Mutating a nanobody against ribose-5-phosphate isomerase B

The target is bacterial ribose-5-phosphate isomerase B: MKIAIGNDHAGTDYKLAIVGLLKSMSIEITNYGTDTIDSVDYADFVHPVATDVHNDDVDFGIIICGSGNGASMTANKHQKVRCALCWTKEIVQLSREHNDANILSIPARFVSLPQALEMVKTFLDTPFEGGRHERRIEKIPCS

The starting nanobody, numbered sequentially along its chain, is: EVQLVESGGGLVQAGGSLRLSCVASGITDIGFVMAWYRQPPGNERDWVATILDERTFYADSVKGRFTVSRDNAKNTLYLQMNSLEPEDTATYYCWDFDTDIWGQGTLVTVSS

In silico complex, binder last:
Amino acid sequence: MKIAIGNDHAGTDYKLAIVGLLKSMSIEITNYGTDTIDSVDYADFVHPVATDVHNDDVDFGIIICGSGNGASMTANKHQKVRCALCWTKEIVQLSREHNDANILSIPARFVSLPQALEMVKTFLDTPFEGGRHERRIEKIPCS
Amino acid sequence: EVQLVESGGGLVQAGGSLRLSCVASGITDIGFVMAWYRQPPGNERDWVATILDERTFYADSVKGRFTVSRDNAKNTLYLQMNSLEPEDTATYYCWDFDTDIWGQGTLVTVSS
């Protein structure tokens, strides 16, 4: 399994913890940063993640920002990306089961660090259900 | 059976220090990801600190005052609490991520 991860300055600690968890699971990681607390523009770190997911270069993406809204909007500009902004384990599970989400967006200011770790584990452990959901998600891209 | 047992709580004056311990017992090594939480009287349980392998993470309210560490040889998680404030009064719990096991808690009371 290969995962691309990116964050703005609000998500740096969360990204470092998530990378540690993923490494303990023997997952290959492409880390696009940021790795500091210095202010950055979220799109600069989200687009590389979304590009990798769009091109099938990784299996999943994880993006972490303060509220997660700008990051999610940025990721969803990529035609093959299905980015889910989630703040509970249950929303994460449904985003996988029903929506085949391929990028998890984590709102660091609204979930605790342990919640974010549980959400990542749920995201990776939950399969897509397929069936009627497949036809619906095929309508998400423009044109 | 795996158990987590906290100790080291007690009464301390504001500005003082305490060190909490959480000993894991049983036949399973646990603790790649472990955390401290606290529950103030009449409130919900709040995250305090996490240790993940060699990295440590803290809630904003305790940064610079609290330090989480562990001794893998003793299967023990520590929380060093310095510059204690009355707002730190709570029952402190340790928690293991992989097993979702909680300790029974140790009470910390900080008097003004």
């Amino acid at each position: 399994m290969k995962i691309a991860i990116g964050n703005d300055h609000a998500g740096t600690d969360y990204k470092l913890a998530i990378v540690g968890l993923l490494k303990s699971m023997s997952i290959e990681i492409t880390n696009y940063g940021t790795d500091t607390i210095d202010s950055v523009d979220y799109a600069d770190f989200v687009h590389p993640v979304a590009t990798d997911v769009h091109n099938d270069d990784v299996d999943f993406g994880i993006i972490i920002c303060g509220s997660g809204n700008g990051a999610s909007m940025t990721a969803n500009k990529h035609q093959k990306v299905r980015c889910a902004l989630c703040w509970t384990k249950e929303i994460v599970q449904l985003s996988r089961e029903h929506n085949d989400a391929n990028i998890l967006s984590i709102p660091a200011r609204f979930v605790s660090l342990p919640q974010a770790l549980e959400m990542v584990k749920t995201f990776l452990d939950t399969p897509f259900e397929g069936g009627r959901h497949e036809r619906r998600i095929e309508k998400i891209p423009c044109s | 059976e795996v158990q987590l047992v906290e100790s080291g709580g007690g009464l301390v004056q504001a500005g003082g220090s305490l060190r909490l311990s959480c000993v894991a017992s049983g036949i399973t090594d646990i603790g790649f990801v472990m955390a401290w939480y606290r529950q103030p009287p009449g409130n919900e349980r709040d995250w305090v600190a996490t240790i993940l392998d060699e990295r440590t993470f803290y809630a904003d309210s305790v940064k610079g005052r609290f330090t989480v560490s562990r001794d893998n040889a003793k299967n023990t998680l520590y929380l060093q609490m310095n510059s204690l404030e009355p707002e730190d009064t709570a029952t402190y719990y340790c928690w293991d991520f992989d097993t979702d096991i909680w300790g029974q808690g140790t009470l910390v009371t900080v008097s003004s």

All structures and binding changes here are computed predictions, not measurements.

Problem: Is binding lost with Phe57→Met in the binder's CDR2?

Solution: Yes, predicted binding declines. Phe57 lies against the target's Asp13, Ala17 and Leu113. Methionine trades Ala17 for Tyr14, and although other binder residues gain contacts, the flexible chain seems a poor substitute for a flat ring. The starting design remains the reference.

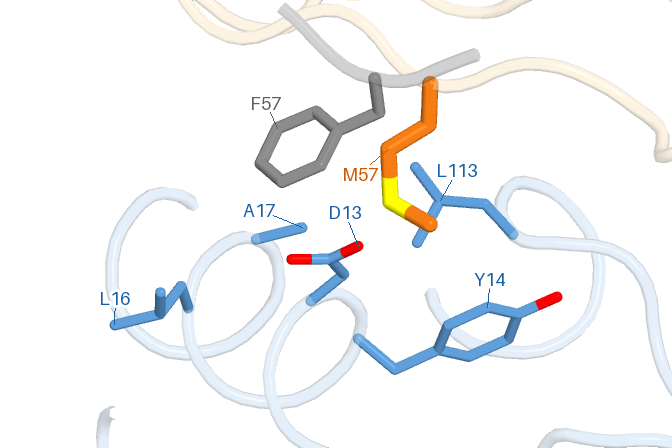
Phe57→Met near the target's Asp13, Tyr14, Ala17 and Leu113, with the old side chain gray, the new one orange and target residues blue. Throughout, dashed lines are the polar contacts of just the one model drawn; the description keeps to bonds found in a majority of the models.

Problem: How does binding shift, if at all, with Phe57→Gln?

Solution: It shifts sharply downward in the prediction, and the binder can no longer be placed reliably. A polar amide is probably ill suited to covering the target's nonpolar Ala17 and Leu113. Phe57 stays.

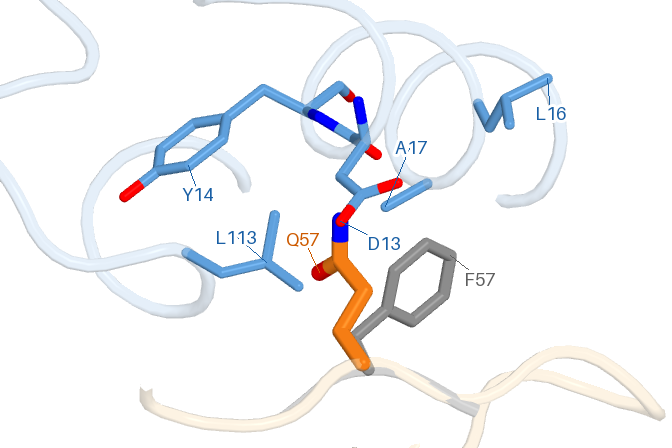
Phe57→Gln, laid onto the earlier pose, near the target's Asp13, Ala17 and Leu113.

Problem: What does Arg55→Gly, also in CDR2, do to affinity for the target?

Solution: It raises predicted affinity. Arg55 only grazes the target's Leu16, and glycine makes no lasting contact. Nearby, the binder's Glu54 settles against the target's Leu16 and Gly20, while its Leu52 leaves Gly20 and its Trp47 gains Ser112. Removing a long, little-used side chain may let the loop sit more comfortably. This variant becomes the reference.

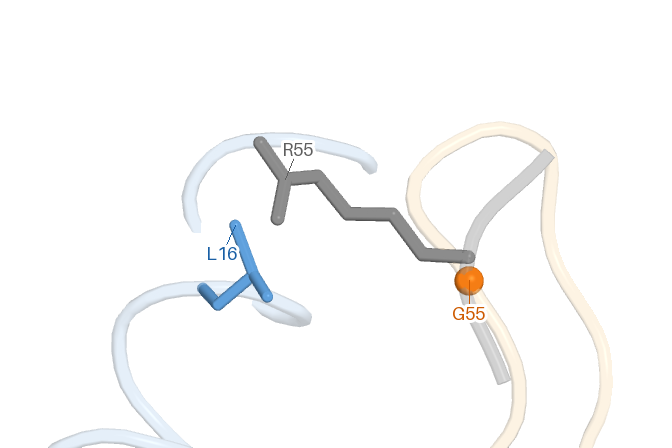
Arg55→Gly beside the target's Leu16.

Problem: Does binding get worse or better with Phe57→His?

Solution: Worse, most likely. In the reference, Phe57 covers the target's Asp13, Leu16, Ala17 and Leu113. Histidine adds a hydrogen bond to Asp13 but lets go of Leu16. The bond apparently cannot make up for a smaller, more polar ring, and the mutation is dropped.

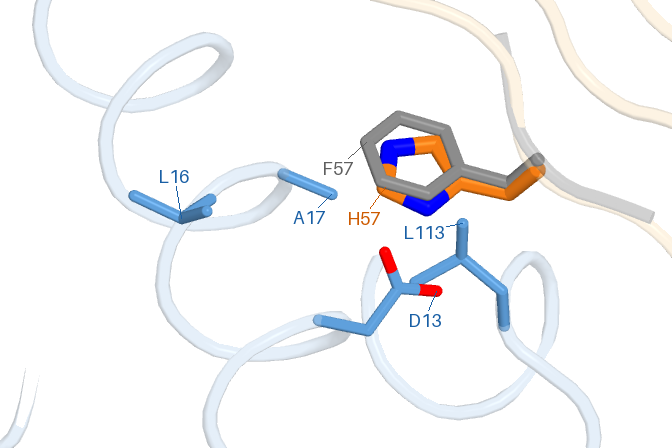
Phe57→His with the target's Asp13, Leu16, Ala17 and Leu113.

Problem: Does Leu52→Trp in CDR2 make the binder–target association less stable?

Solution: Yes, the modelled association becomes much less stable, with no dependable arrangement of the two proteins. Leu52 rests on Ala17, in a target helix, and there is probably too little room for tryptophan's double ring. The reference is unchanged.

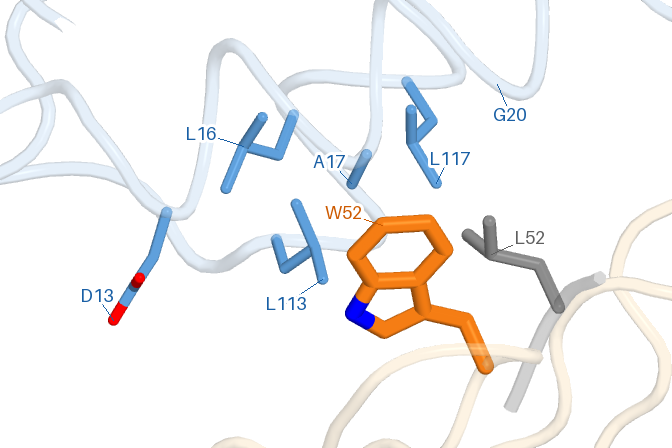
Leu52→Trp near the target's Leu16, Ala17, Gly20 and Leu117.

Problem: Is binding lost with Phe97→Lys in CDR3?

Solution: Yes, predicted binding declines steeply, and the binder's placement becomes uncertain. Phe97 nestles among the target's Leu21, Leu117, Glu118 and Lys121. Lysine might pair with Glu118, but it would also bring a charge against two leucines and another lysine, which plausibly costs more. It is not kept.

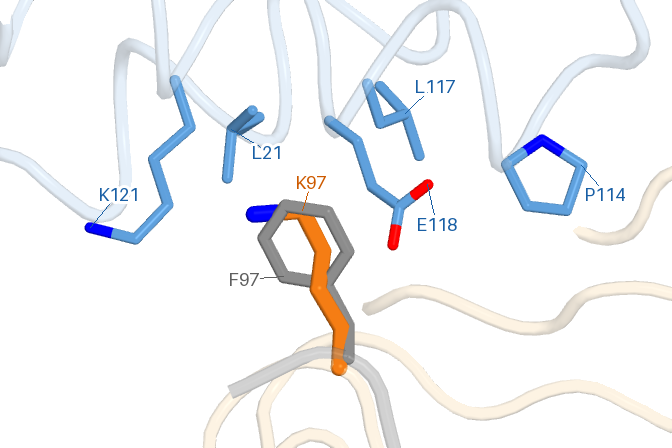
Phe97→Lys, laid onto the earlier pose, among the target's Leu21, Leu117, Glu118 and Lys121.

Problem: Which way, if any, does binding shift with Leu52→Val?

Solution: It shifts upward in the prediction. Leucine touches only the target's Ala17, whereas the shorter valine meets both Ala17 and Gly20. Those tiny residues leave the helix backbone exposed, so a compact side chain may allow a closer approach, consistent with the tryptophan result. The binder's Glu54 loses Leu16 and Gly20, suggesting those contacts are dispensable. Val52 joins the reference.

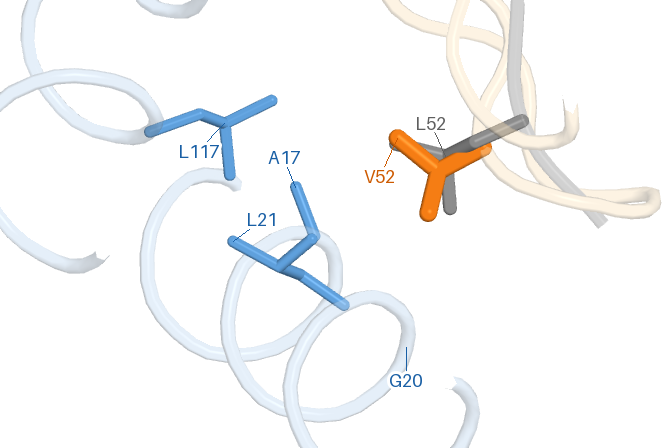
Leu52→Val facing the target's Ala17, Gly20, Leu21 and Leu117.

Problem: What does Phe32→His/Phe97→Tyr, in CDR1 and CDR3, do to affinity?

Solution: It greatly reduces predicted affinity, leaving no trustworthy model of the complex. Phe32 leans on the target's Ser24, and Phe97 occupies the patch around Leu21 and Leu117. Both replacements add polarity where a nonpolar ring sat, but their effects cannot be separated. Neither is carried forward.

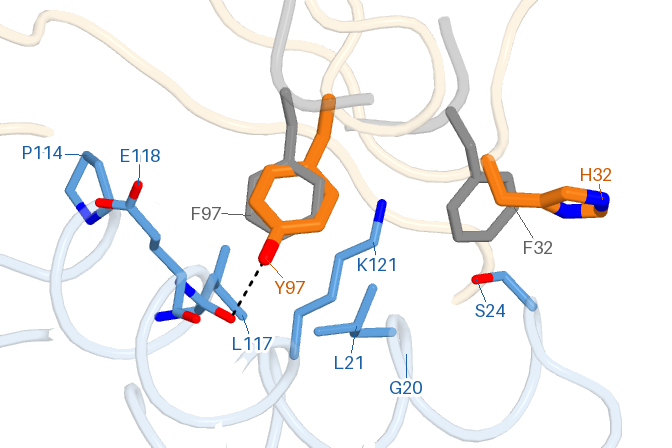
Phe32→His/Phe97→Tyr near the target's Leu21, Ser24, Leu117, Glu118 and Lys121.

Problem: Is binding better or worse with Phe57→Val?

Solution: Worse, most likely. Valine holds the target's Asp13 and Leu113 and picks up Tyr14, but gives up Leu16 and Ala17. New contacts from the binder's Phe32 to Gly20 and its Thr50 to Leu113 do not compensate. As with methionine, being hydrophobic seems insufficient without the ring's breadth, so Phe57 stays.

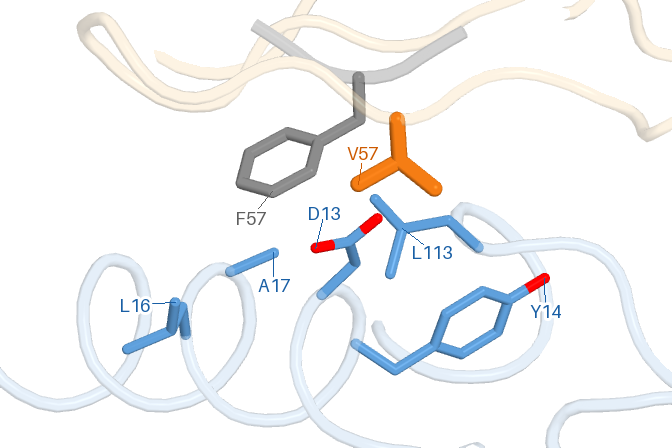
Phe57→Val with the target's Asp13, Tyr14, Leu16, Ala17 and Leu113.

Problem: Does Ala35→Asp, at the end of CDR1, destabilize the association?

Solution: Yes, the computed association becomes less stable. Ala35 has no consistent contact with the target. Aspartate just brushes the target's Pro114, and the binder's Trp95 loses its contact with that proline. The charge probably disturbs a nonpolar cluster, and alanine is retained.

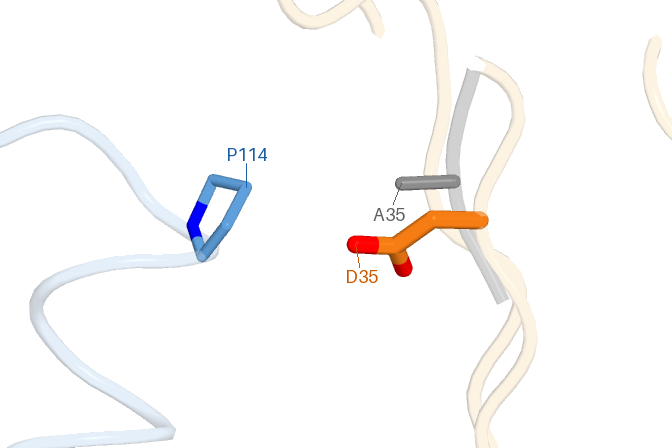
Ala35→Asp beside the target's Pro114.

Problem: Is binding lost with Phe57→Leu/Phe97→Leu?

Solution: Yes, predicted binding falls a long way, and no convincing docked position emerges. The pair removes one ring from the target's Leu16, Ala17 and Leu113 and another from its Leu21 and Leu117. This step alone cannot say which matters, and the reference stands.

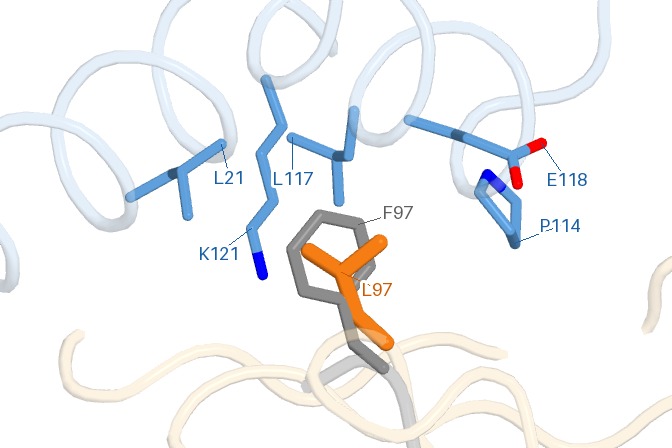
The Phe97→Leu half of the pair, near the target's Leu21, Leu117, Glu118 and Lys121.

Problem: How does binding shift, if at all, with Phe97→Leu alone?

Solution: It shifts upward in the prediction. Leucine meets the same target residues as phenylalanine: Leu21, Leu117, Glu118 and Lys121. The contacts therefore don't explain the gain, though a smaller nonpolar group may fit more easily. The result also points to Phe57→Leu as the liability in the previous pair. Leu97 enters the reference.

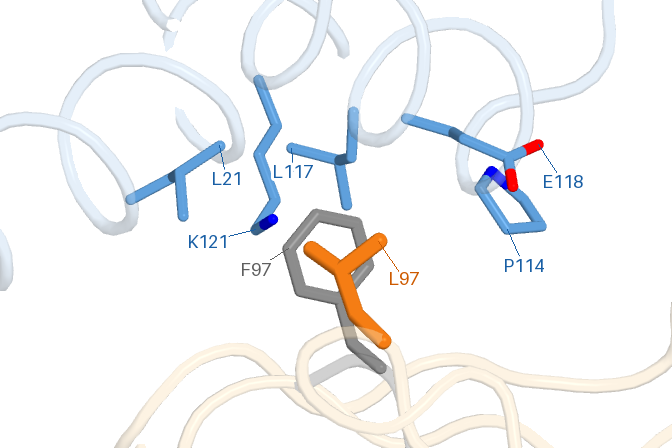
Phe97→Leu among the target's Leu21, Leu117, Glu118 and Lys121.

Problem: What does Val33→Leu in CDR1 do to affinity?

Solution: It reduces predicted affinity severely, and the binding mode becomes unclear. Val33 only skims the target's Leu21 and Leu117, but a light contact need not mean spare room. The longer leucine may crowd the patch that the binder's Leu97 also uses. Val33 stays.

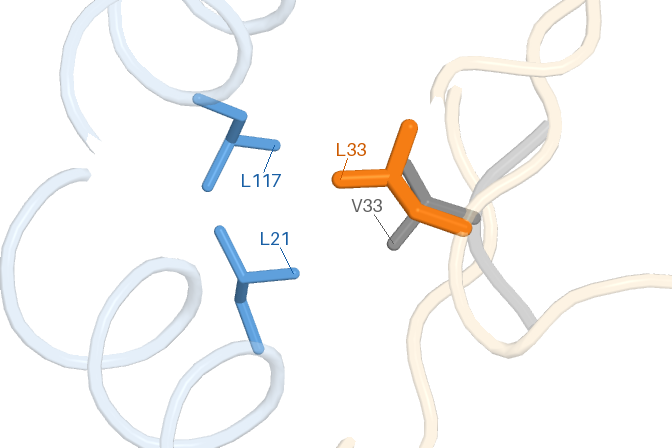
Val33→Leu facing the target's Leu21 and Leu117.

Problem: Does binding get worse or better with Gly31→Arg/Phe32→Val in CDR1?

Solution: Better, most likely. Neither glycine nor arginine at position 31 engages the target steadily. Val32 keeps the target's Ser24 but gives up the Gly20 contact that Phe32 has in the reference, while the binder's Thr50 gains Leu113. The binder may be settling slightly differently, but neither mutation can take the credit alone. Both pass into the reference.

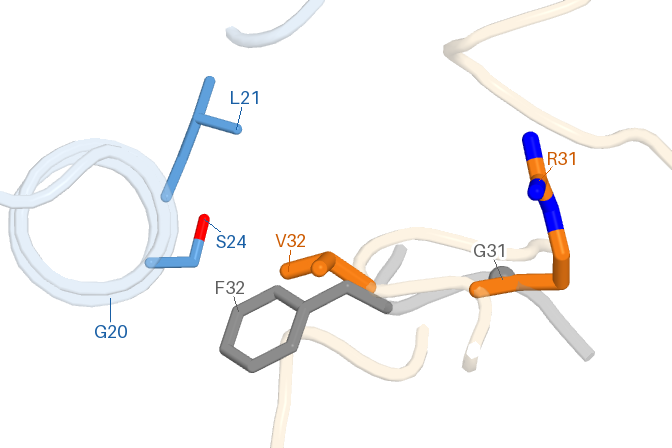
Gly31→Arg/Phe32→Val near the target's Gly20, Leu21 and Ser24.

Problem: Does Asp53→Gly in CDR2 make the association less stable?

Solution: No, predicted stability is about the same. Neither residue holds a contact with the target, which probably explains the indifference. The binder's Val52 loses a contact it now makes with the target's Leu21, at no evident cost. The reference keeps Asp53.

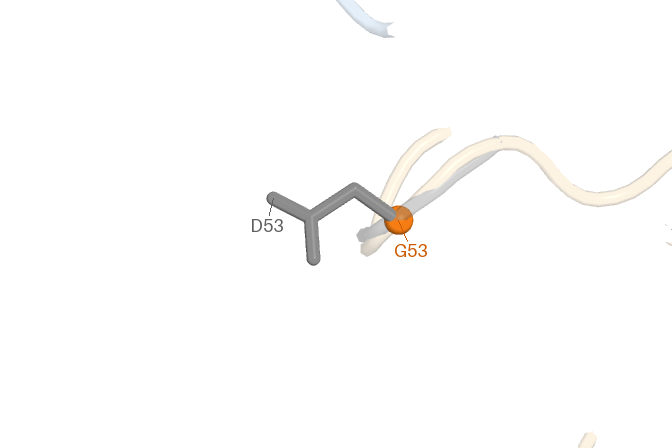
Asp53→Gly, with no target residue close enough to be drawn.

Problem: Is binding lost with Leu97→Ile?

Solution: Yes, predicted binding declines. Isoleucine keeps the target's Leu117, Glu118 and Lys121 but misses Leu21, which both leucine and phenylalanine reach. The binder's Thr50 also loses Leu113, and its Phe57 loses Asp13. Branching next to the backbone probably puts the bulk in the wrong place, so Leu97 stays.

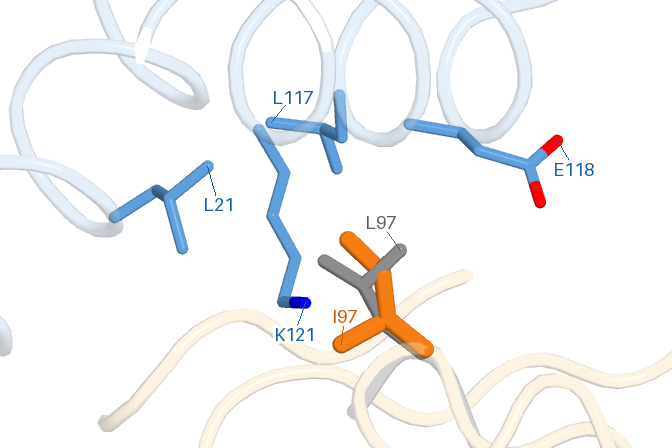
Leu97→Ile with the target's Leu21, Leu117, Glu118 and Lys121.

The best design overall carries Gly31→Arg/Phe32→Val/Leu52→Val/Arg55→Gly/Phe97→Leu. It has a confidently modelled interface and is predicted to bind far better than the start.

Its sequence is: EVQLVESGGGLVQAGGSLRLSCVASGITDIRVVMAWYRQPPGNERDWVATIVDEGTFYADSVKGRFTVSRDNAKNTLYLQMNSLEPEDTATYYCWDLDTDIWGQGTLVTVSS

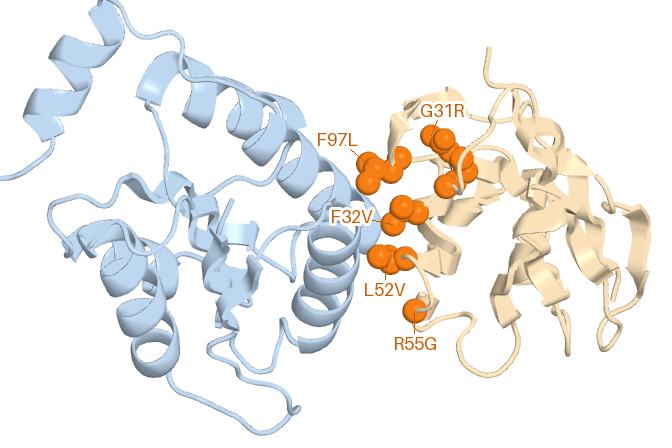
The final complex, with the target pale blue, the binder pale orange and the side chains that differ from the start as orange spheres.

The predictions favor a snug, largely nonpolar binder face against this target's helices. Binder position 57 prefers phenylalanine to every alternative tried, spanning the target's Asp13, Leu16, Ala17 and Leu113. Position 52 favors a compact valine against Ala17, Gly20 and Leu21, and position 97 a leucine that reaches both Leu21 and Leu117. The binder's Tyr37, Trp47 and Trp95 surround the target's Pro114, and its Trp47 and Thr50 meet Leu113, although none of these is varied here. At the edges, glycine is favored over arginine at 55, and Val32, tested only together with Arg31, covers the target's Ser24.

The predictions argue against extra bulk at binder positions 33 and 52, charge at 35 and 97, isoleucine at 97, and polar or smaller side chains at 57, even one that offers a hydrogen bond. The binder's Asp100 still sits near the like-charged Glu118 of the target, and whether changing it would help is untested.